Minibinder design against an Escherichia coli cold shock domain protein

A lone tryptophan sits on a strand of this Escherichia coli cold shock domain-containing protein, on a face it shares with other aromatic rings and several charged side chains. Every structure and binding outcome here was computed, and none was measured.

Target sequence: MEGVIKWFSEEKGYGFITATNNIDYYFHVSDIKGSLLPEKGQNAHFNAESTSKGHRAKNITLTKNNIASDNRLDFCKNCNKKSFQE

Starting design, a helical minibinder of 93 residues: SLLGGGSPKDVKKAKKIYKKIQKLLSKGKYDKAEKIIEKLAKKDPNVMKRLIEVIAEEKDEIALAVILMVLDQNPELKELAKIADVYLAALIQ

Predicted starting complex, target first:
Amino acid sequence: MEGVIKWFSEEKGYGFITATNNIDYYFHVSDIKGSLLPEKGQNAHFNAESTSKGHRAKNITLTKNNIASDNRLDFCKNCNKKSFQE
Amino acid sequence: SLLGGGSPKDVKKAKKIYKKIQKLLSKGKYDKAEKIIEKLAKKDPNVMKRLIEVIAEEKDEIALAVILMVLDQNPELKELAKIADVYLAALIQ
Repeated sequence: MEGVIKWFSEEKGYGFITATNNIDYYFHVSDIKGSLLPEKGQNAHFNAESTSKGHRAKNITLTKNNIASDNRLDFCKNCNKKSFQE
Repeated sequence: SLLGGGSPKDVKKAKKIYKKIQKLLSKGKYDKAEKIIEKLAKKDPNVMKRLIEVIAEEKDEIALAVILMVLDQNPELKELAKIADVYLAALIQ
């Protein structure tokens, strides 16, 4: 299943993923494969678990895209603002 | 105390709200549950504290995590967030 990181607390070690079906899934940082920490807006693959208490994501793989959020500067050399106009 | 920290009315209110939250979370309607939690925490922090305790007794990790996400986004609610964080940390180890 695929989704986007909705929120993550590095301090607390848990977060939520909004899946492509618009359902939110809870995850703990220990459920993430590899050493990357999640960031809001990042794409993720995961195994969905549905329980009576809610939905949980397991076996999470983060996409190594250059941040899916617009938090990065996109080569705006002359305007000093994040965009892909350059 | 846990049961003496508020009135029995506060516990009854907390249990009603938890039942509503449980239903929303089981359907993946997290946005609606978040709005209920935010409103309650600002309007009635004693009931919110009882709600955290009720959810912790039920060992509902997901509900506690939703509460913490909402409280963390509201700096004035940091004391409630610390209470919920203690309970969640005990559950996820």

Binder helix 4 lay across target W7, Y14, F16 and Y26, with helices 2 and 5 at the flanks. All mutations were in the binder, and each round began from the running best, initially this design.

Round 1 made A65->L in helix 4 and L88->F in helix 5. A65 had rested against target Y14, F16 and Y26, and L88 against Y14. With both made, predicted binding stayed put. L65 also reached target W7 and F88 stayed on Y14, but lost hydrogen bonds, including binder E61's to target Y26, may have offset the added packing.

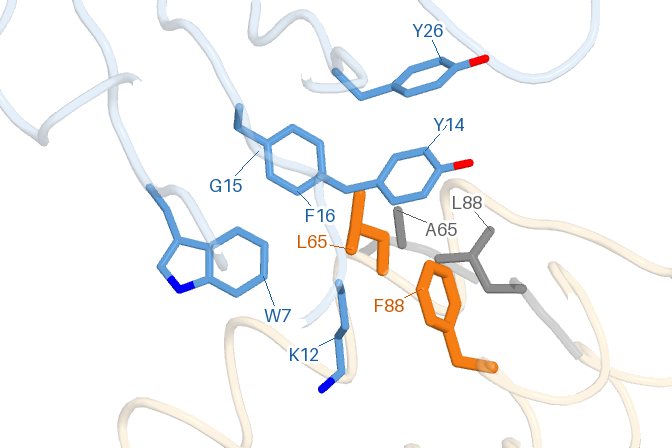
A65->L and L88->F near target W7, Y14, F16 and Y26, with old side chains gray, new ones orange and target residues blue. Dashes in these pictures mark polar contacts in a single prediction; the text counts only contacts that most of the models share.

Round 2 tried M69->H in helix 4, where methionine touched target W7 and F16, and I92->L in helix 5, beside target H28. Affinity was estimated to be close to that of the running best. H69 kept only W7 and L92 kept H28, suggesting both substitutions were tolerated. Neither was retained.

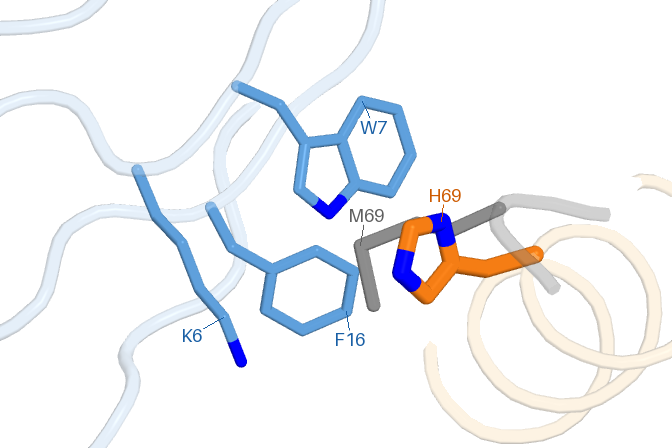
M69->H near target K6, W7 and F16.

Round 3 paired A65->F, amid the target's aromatic rings, with D72->E, where the helix 4 aspartate leaned on target W7. As modeled, this appeared to impair binding. No reliable pose emerged, so contacts could not explain the result.

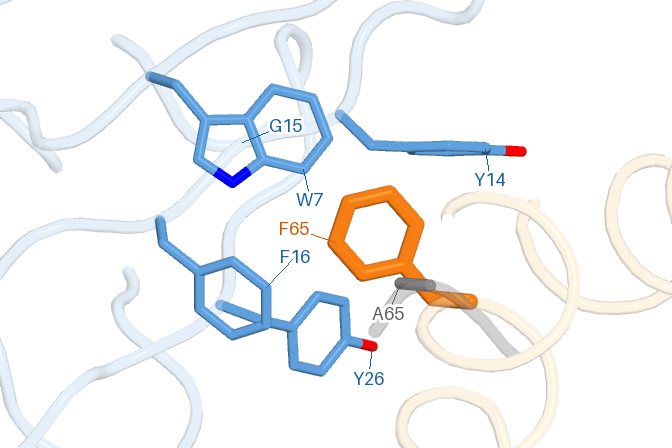
A65->F near target W7, Y14, F16 and Y26.

Round 4 introduced S26->Q in helix 1 and L68->D in helix 4. S26 had only grazed target S52, G54 and H55, while L68 lay against target Y14. I read the prediction as a gain for binding, and the pair became the running best. Q26 hydrogen-bonded to the target's S52 backbone and, through its own backbone, to H55. D68 formed a salt bridge with target K12 and a hydrogen bond with Y14. Either set of polar contacts could have helped.

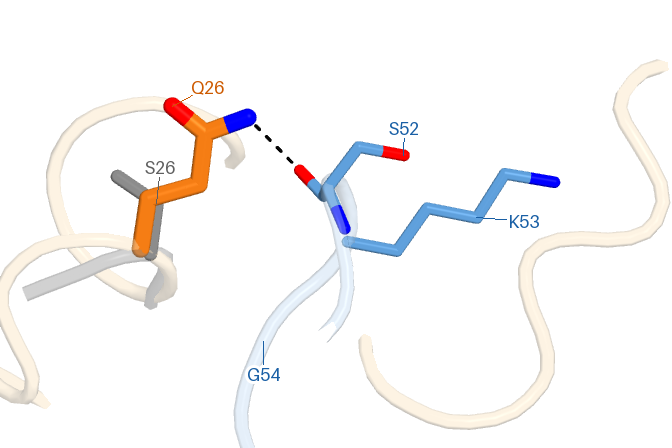
S26->Q near target S52, K53 and G54.

Round 5 combined Y30->T in helix 2 with M69->H. Y30 had covered target F16 and D24 and hydrogen-bonded to the H55 backbone, while M69 touched W7 and F16. The variant was predicted to be a stronger binder, and both mutations were kept. T30 hydrogen-bonded to target K6 and D24, binder G28 gained a backbone hydrogen bond with D24, and H69 stayed on W7. The smaller residue at 30 probably let the backbones approach, though its effect was not isolated.

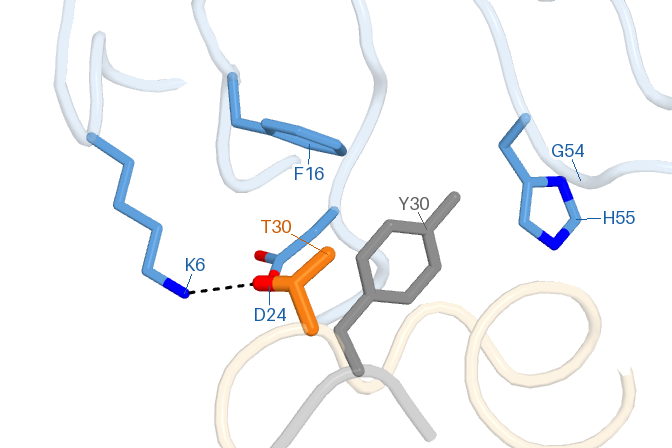
Y30->T near target K6, F16 and D24.

Round 6 made K27->L, where the helix 1 lysine brushed target I23 and H55, and D72->N, where the aspartate now formed a salt bridge with target K12. Per the model, binding moved neither up nor down. L27 remained peripheral and N72 hydrogen-bonded to K12, so that charge seemed dispensable.

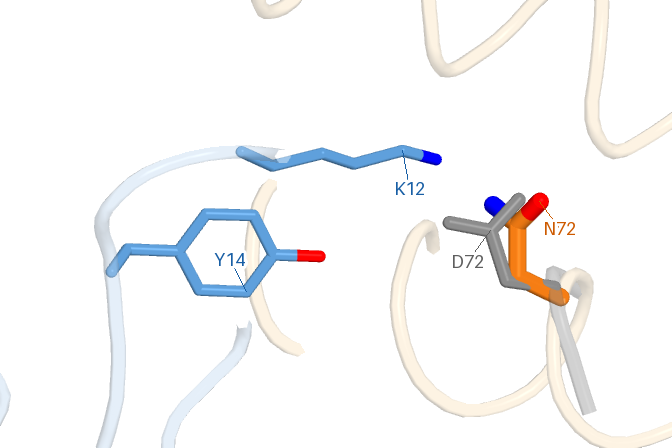
D72->N near target K12 and Y14.

Round 7 tried E61->S in helix 4 with the reversion H69->M. E61 had packed against and hydrogen-bonded to target Y26 while pairing with R56, and H69 lay on W7. With these changes, predicted binding went down. M69 regained target F16, but S61 made no lasting contact and binder G28 lost its bond to D24. Serine was probably too short to replace glutamate.

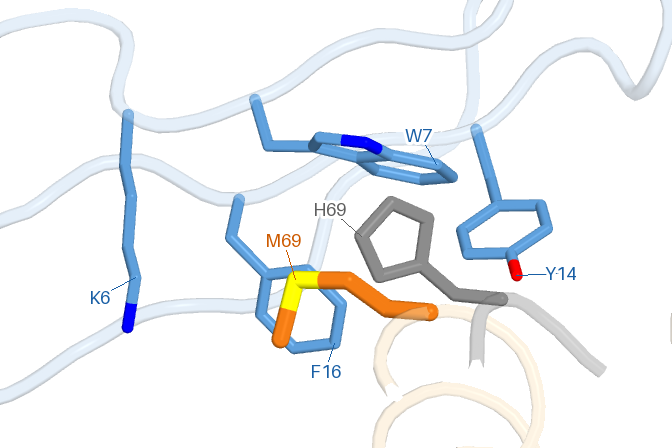
H69->M near target W7, Y14 and F16.

Round 8 again removed the glutamate from target Y26 and R56 with E61->S, adding I62->L, whose isoleucine touched target F16, Y26 and G54. Estimated affinity was far lower than that of the running best. S61 scarcely reached R56, L62 traded F16 for H55, and binder G28 again lost its bond. The altered branching at 62 may have compounded the loss at 61.

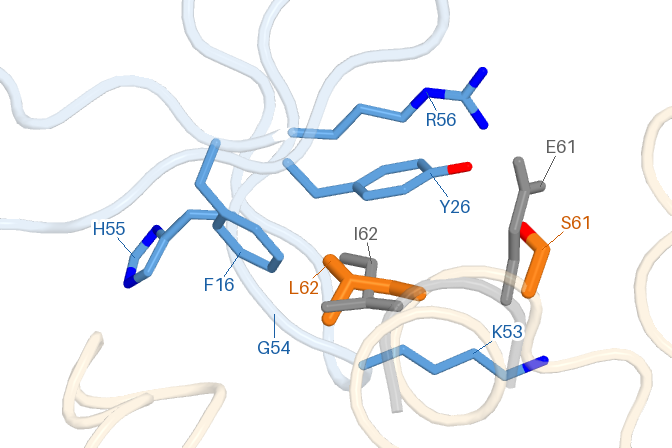
I62->L and E61->S near target F16, Y26, G54, H55 and R56.

Round 9 combined L25->K in helix 1 with A65->F. L25 had skimmed target K53, G54 and H55, and A65 sat against Y14 and Y26. The modeled pair appeared to impair binding severely. K25 hydrogen-bonded to the K53 backbone, but F65 found no new partners, and binder E61 and I92 came off target Y26 and H28. The ring may have pushed its neighbors away.

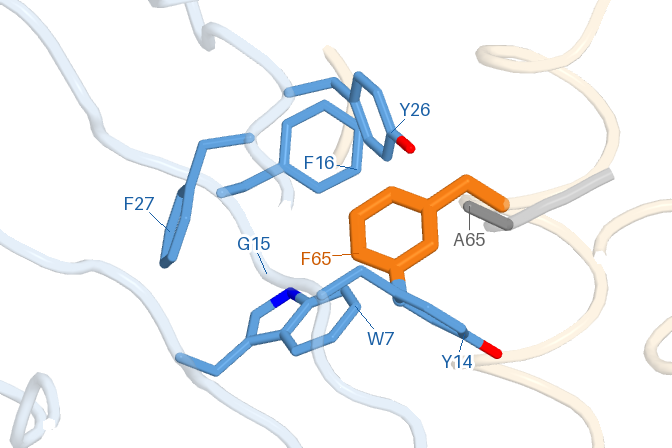
A65->F near target Y14, F16 and Y26.

Round 10 made D31->W and A65->W. D31, in helix 2, had paired with target K6 close to the like-charged D24, while A65 touched Y14 and Y26. I took the computed result as a loss for binding. W31 found no stable partner. W65 spread to target F27, H28 and R56, but binder Q26, G28 and T30 lost hydrogen bonds, suggesting that the wider packing came at the expense of the polar flank.

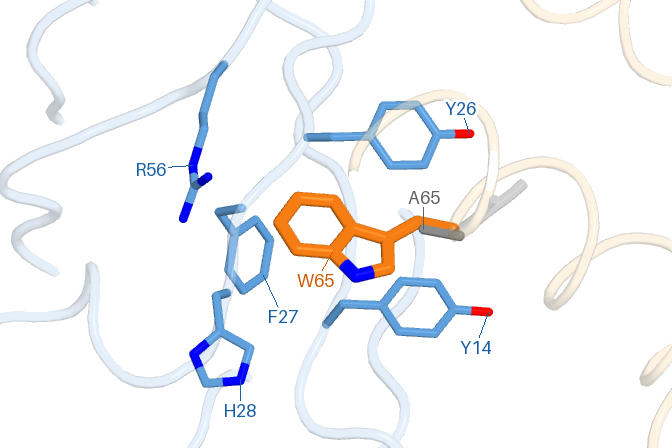
A65->W near target Y14, Y26, F27, H28 and R56.

Round 11 paired L25->I, at the fringe of target K53, G54 and H55, with D72->N, replacing a salt-bridge partner of target K12. The variant was predicted to bind no differently from the running best. I25 stayed marginal and N72 hardly met K12, again suggesting that the charge at 72 mattered little.

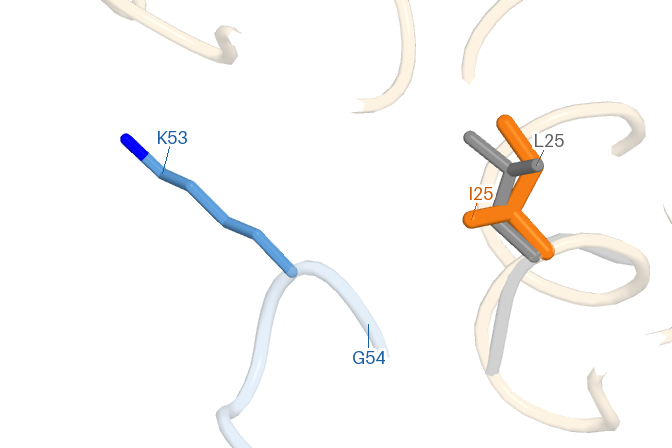
L25->I near target K53 and G54.

Round 12 introduced T30->S and D68->I. T30 had hydrogen-bonded to target K6 and D24, and D68 had engaged K12 and Y14. Per the model, binding moved upward, and both mutations were carried forward. S30 preserved the threonine's contacts, while I68 gave up the polar bonds and packed against K12, presumably along its hydrocarbon stem. The contacts did not clearly explain the gain, but position 68 evidently needed no charge.

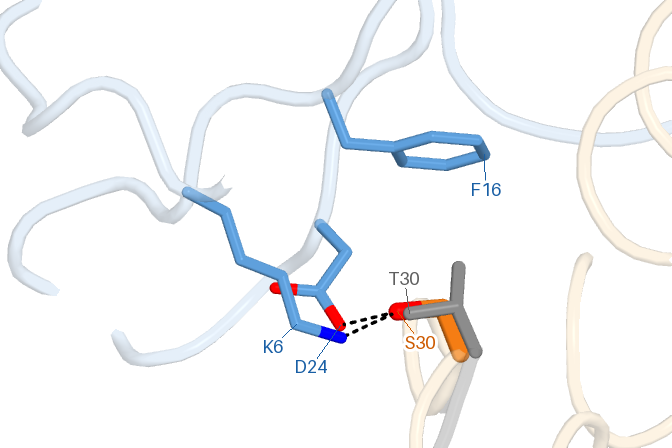
T30->S near target K6, F16 and D24.

Round 13 tried L25->M, still at the edge of target K53, G54 and H55, with A65->L, against Y14 and Y26. Once both were made, predicted binding fell. M25 reached target F16, L65 exchanged Y26 for K12, and binder E61 lost its hydrogen bond to Y26. Leucine had coincided with that same loss in round 1, when the prediction held level, so crowding was plausible but not a full explanation.

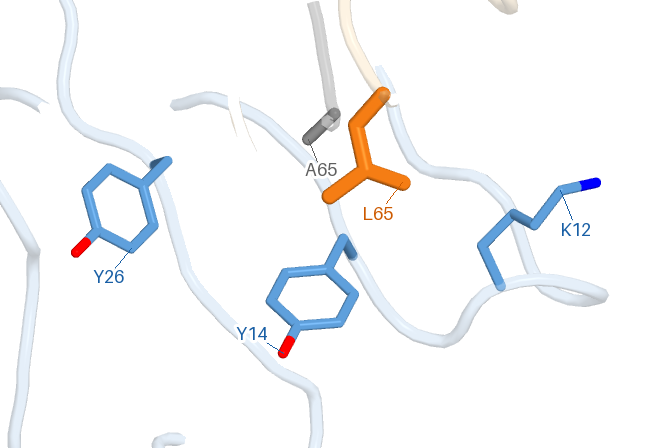
A65->L near target K12, Y14 and Y26.

Round 14 made E61->N and A65->M, changing two residues that rested on target Y26 and also engaged R56 and Y14, respectively. Affinity was estimated to be far below that of the running best. N61 held no lasting contact, M65 kept only Y14, and binder I92 left target H28. Shorter and uncharged, asparagine apparently could not stand in for glutamate, and the bulk at 65 may have added to the cost.

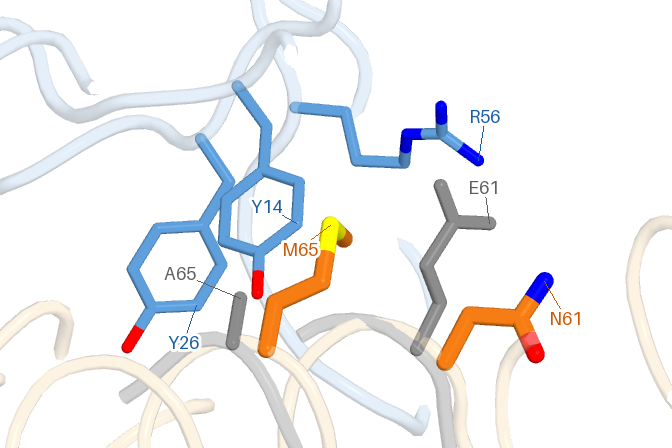
A65->M and E61->N near target Y14, Y26 and R56.

Round 15 combined Q22->L, in helix 1 and previously without a stable target contact, with I92->L, against target H28. In the model this appeared to enhance binding, and both were kept. L22 packed against target K53, which also gained contact with binder I62 and a salt bridge with E58 in helix 3. L92 stayed on H28. Enclosing K53 seemed the likelier cause, although neither mutation was tested alone.

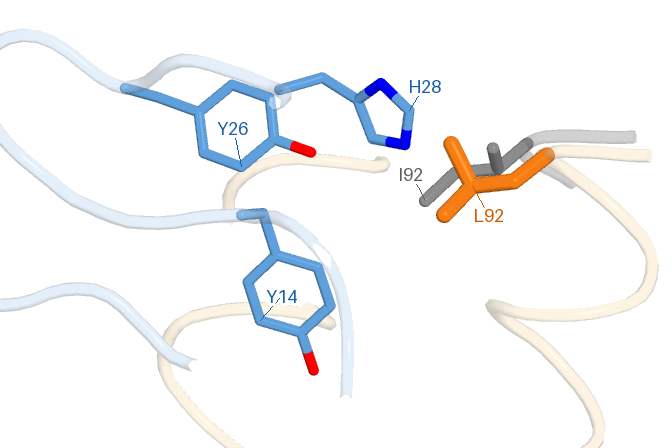
I92->L near target Y14, Y26 and H28.

Round 16 tried H69->F, on target W7, and D85->E, where the helix 5 aspartate packed and paired with target K12. To my eye, the prediction was a loss for binding. Both new residues kept the same partners, so the contacts left the decline unexplained.

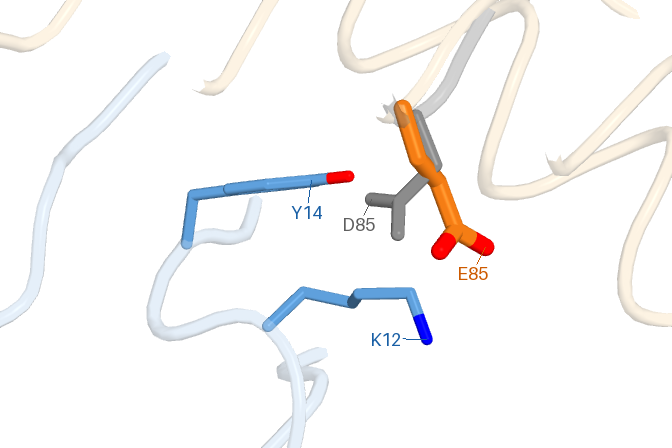
D85->E near target K12 and Y14.

The best design overall came from round 15 and carried Q22->L, S26->Q, Y30->S, L68->I, M69->H and I92->L. It was predicted to bind far better than the start, with a confidently modeled interface.

Final design: SLLGGGSPKDVKKAKKIYKKILKLLQKGKSDKAEKIIEKLAKKDPNVMKRLIEVIAEEKDEIALAVIIHVLDQNPELKELAKIADVYLAALLQ

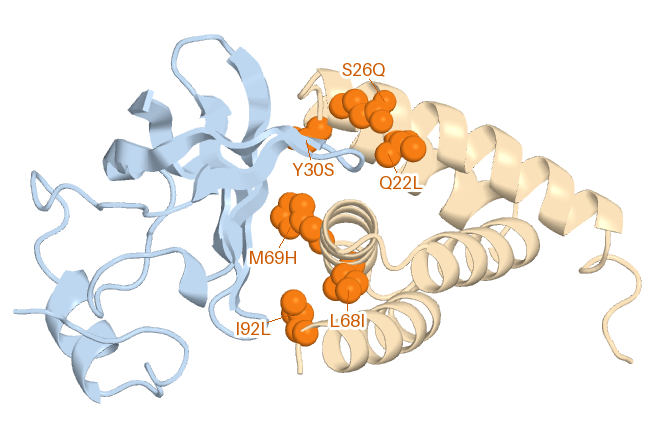
The whole final complex, with the target pale blue, the binder pale orange and side chains that differ from the start as orange spheres.

The predictions favored a close fit of helix 4 to the target's aromatic face: glutamate at binder 61 for target Y26 and R56, isoleucine at 62 and alanine at 65 against Y26, valine at 66 on F16, and histidine at 69 on W7. On one flank they favored a small hydroxyl side chain at binder 30 for target K6 and D24, glutamine at 26 for the S52 backbone, and leucine at 22 with glutamate at 58 around K53. On the other, binder I68 and D85 met target K12, while leucines at 88 and 92 covered Y14 and H28. Binder 27 and 72 looked permissive.

Mutations always came in pairs, so these preferences remain inferences. The clearest things to avoid were replacing binder E61 with a shorter neutral residue, which always accompanied weaker predicted binding, and enlarging binder A65, which never improved the prediction even when it reached more of the target.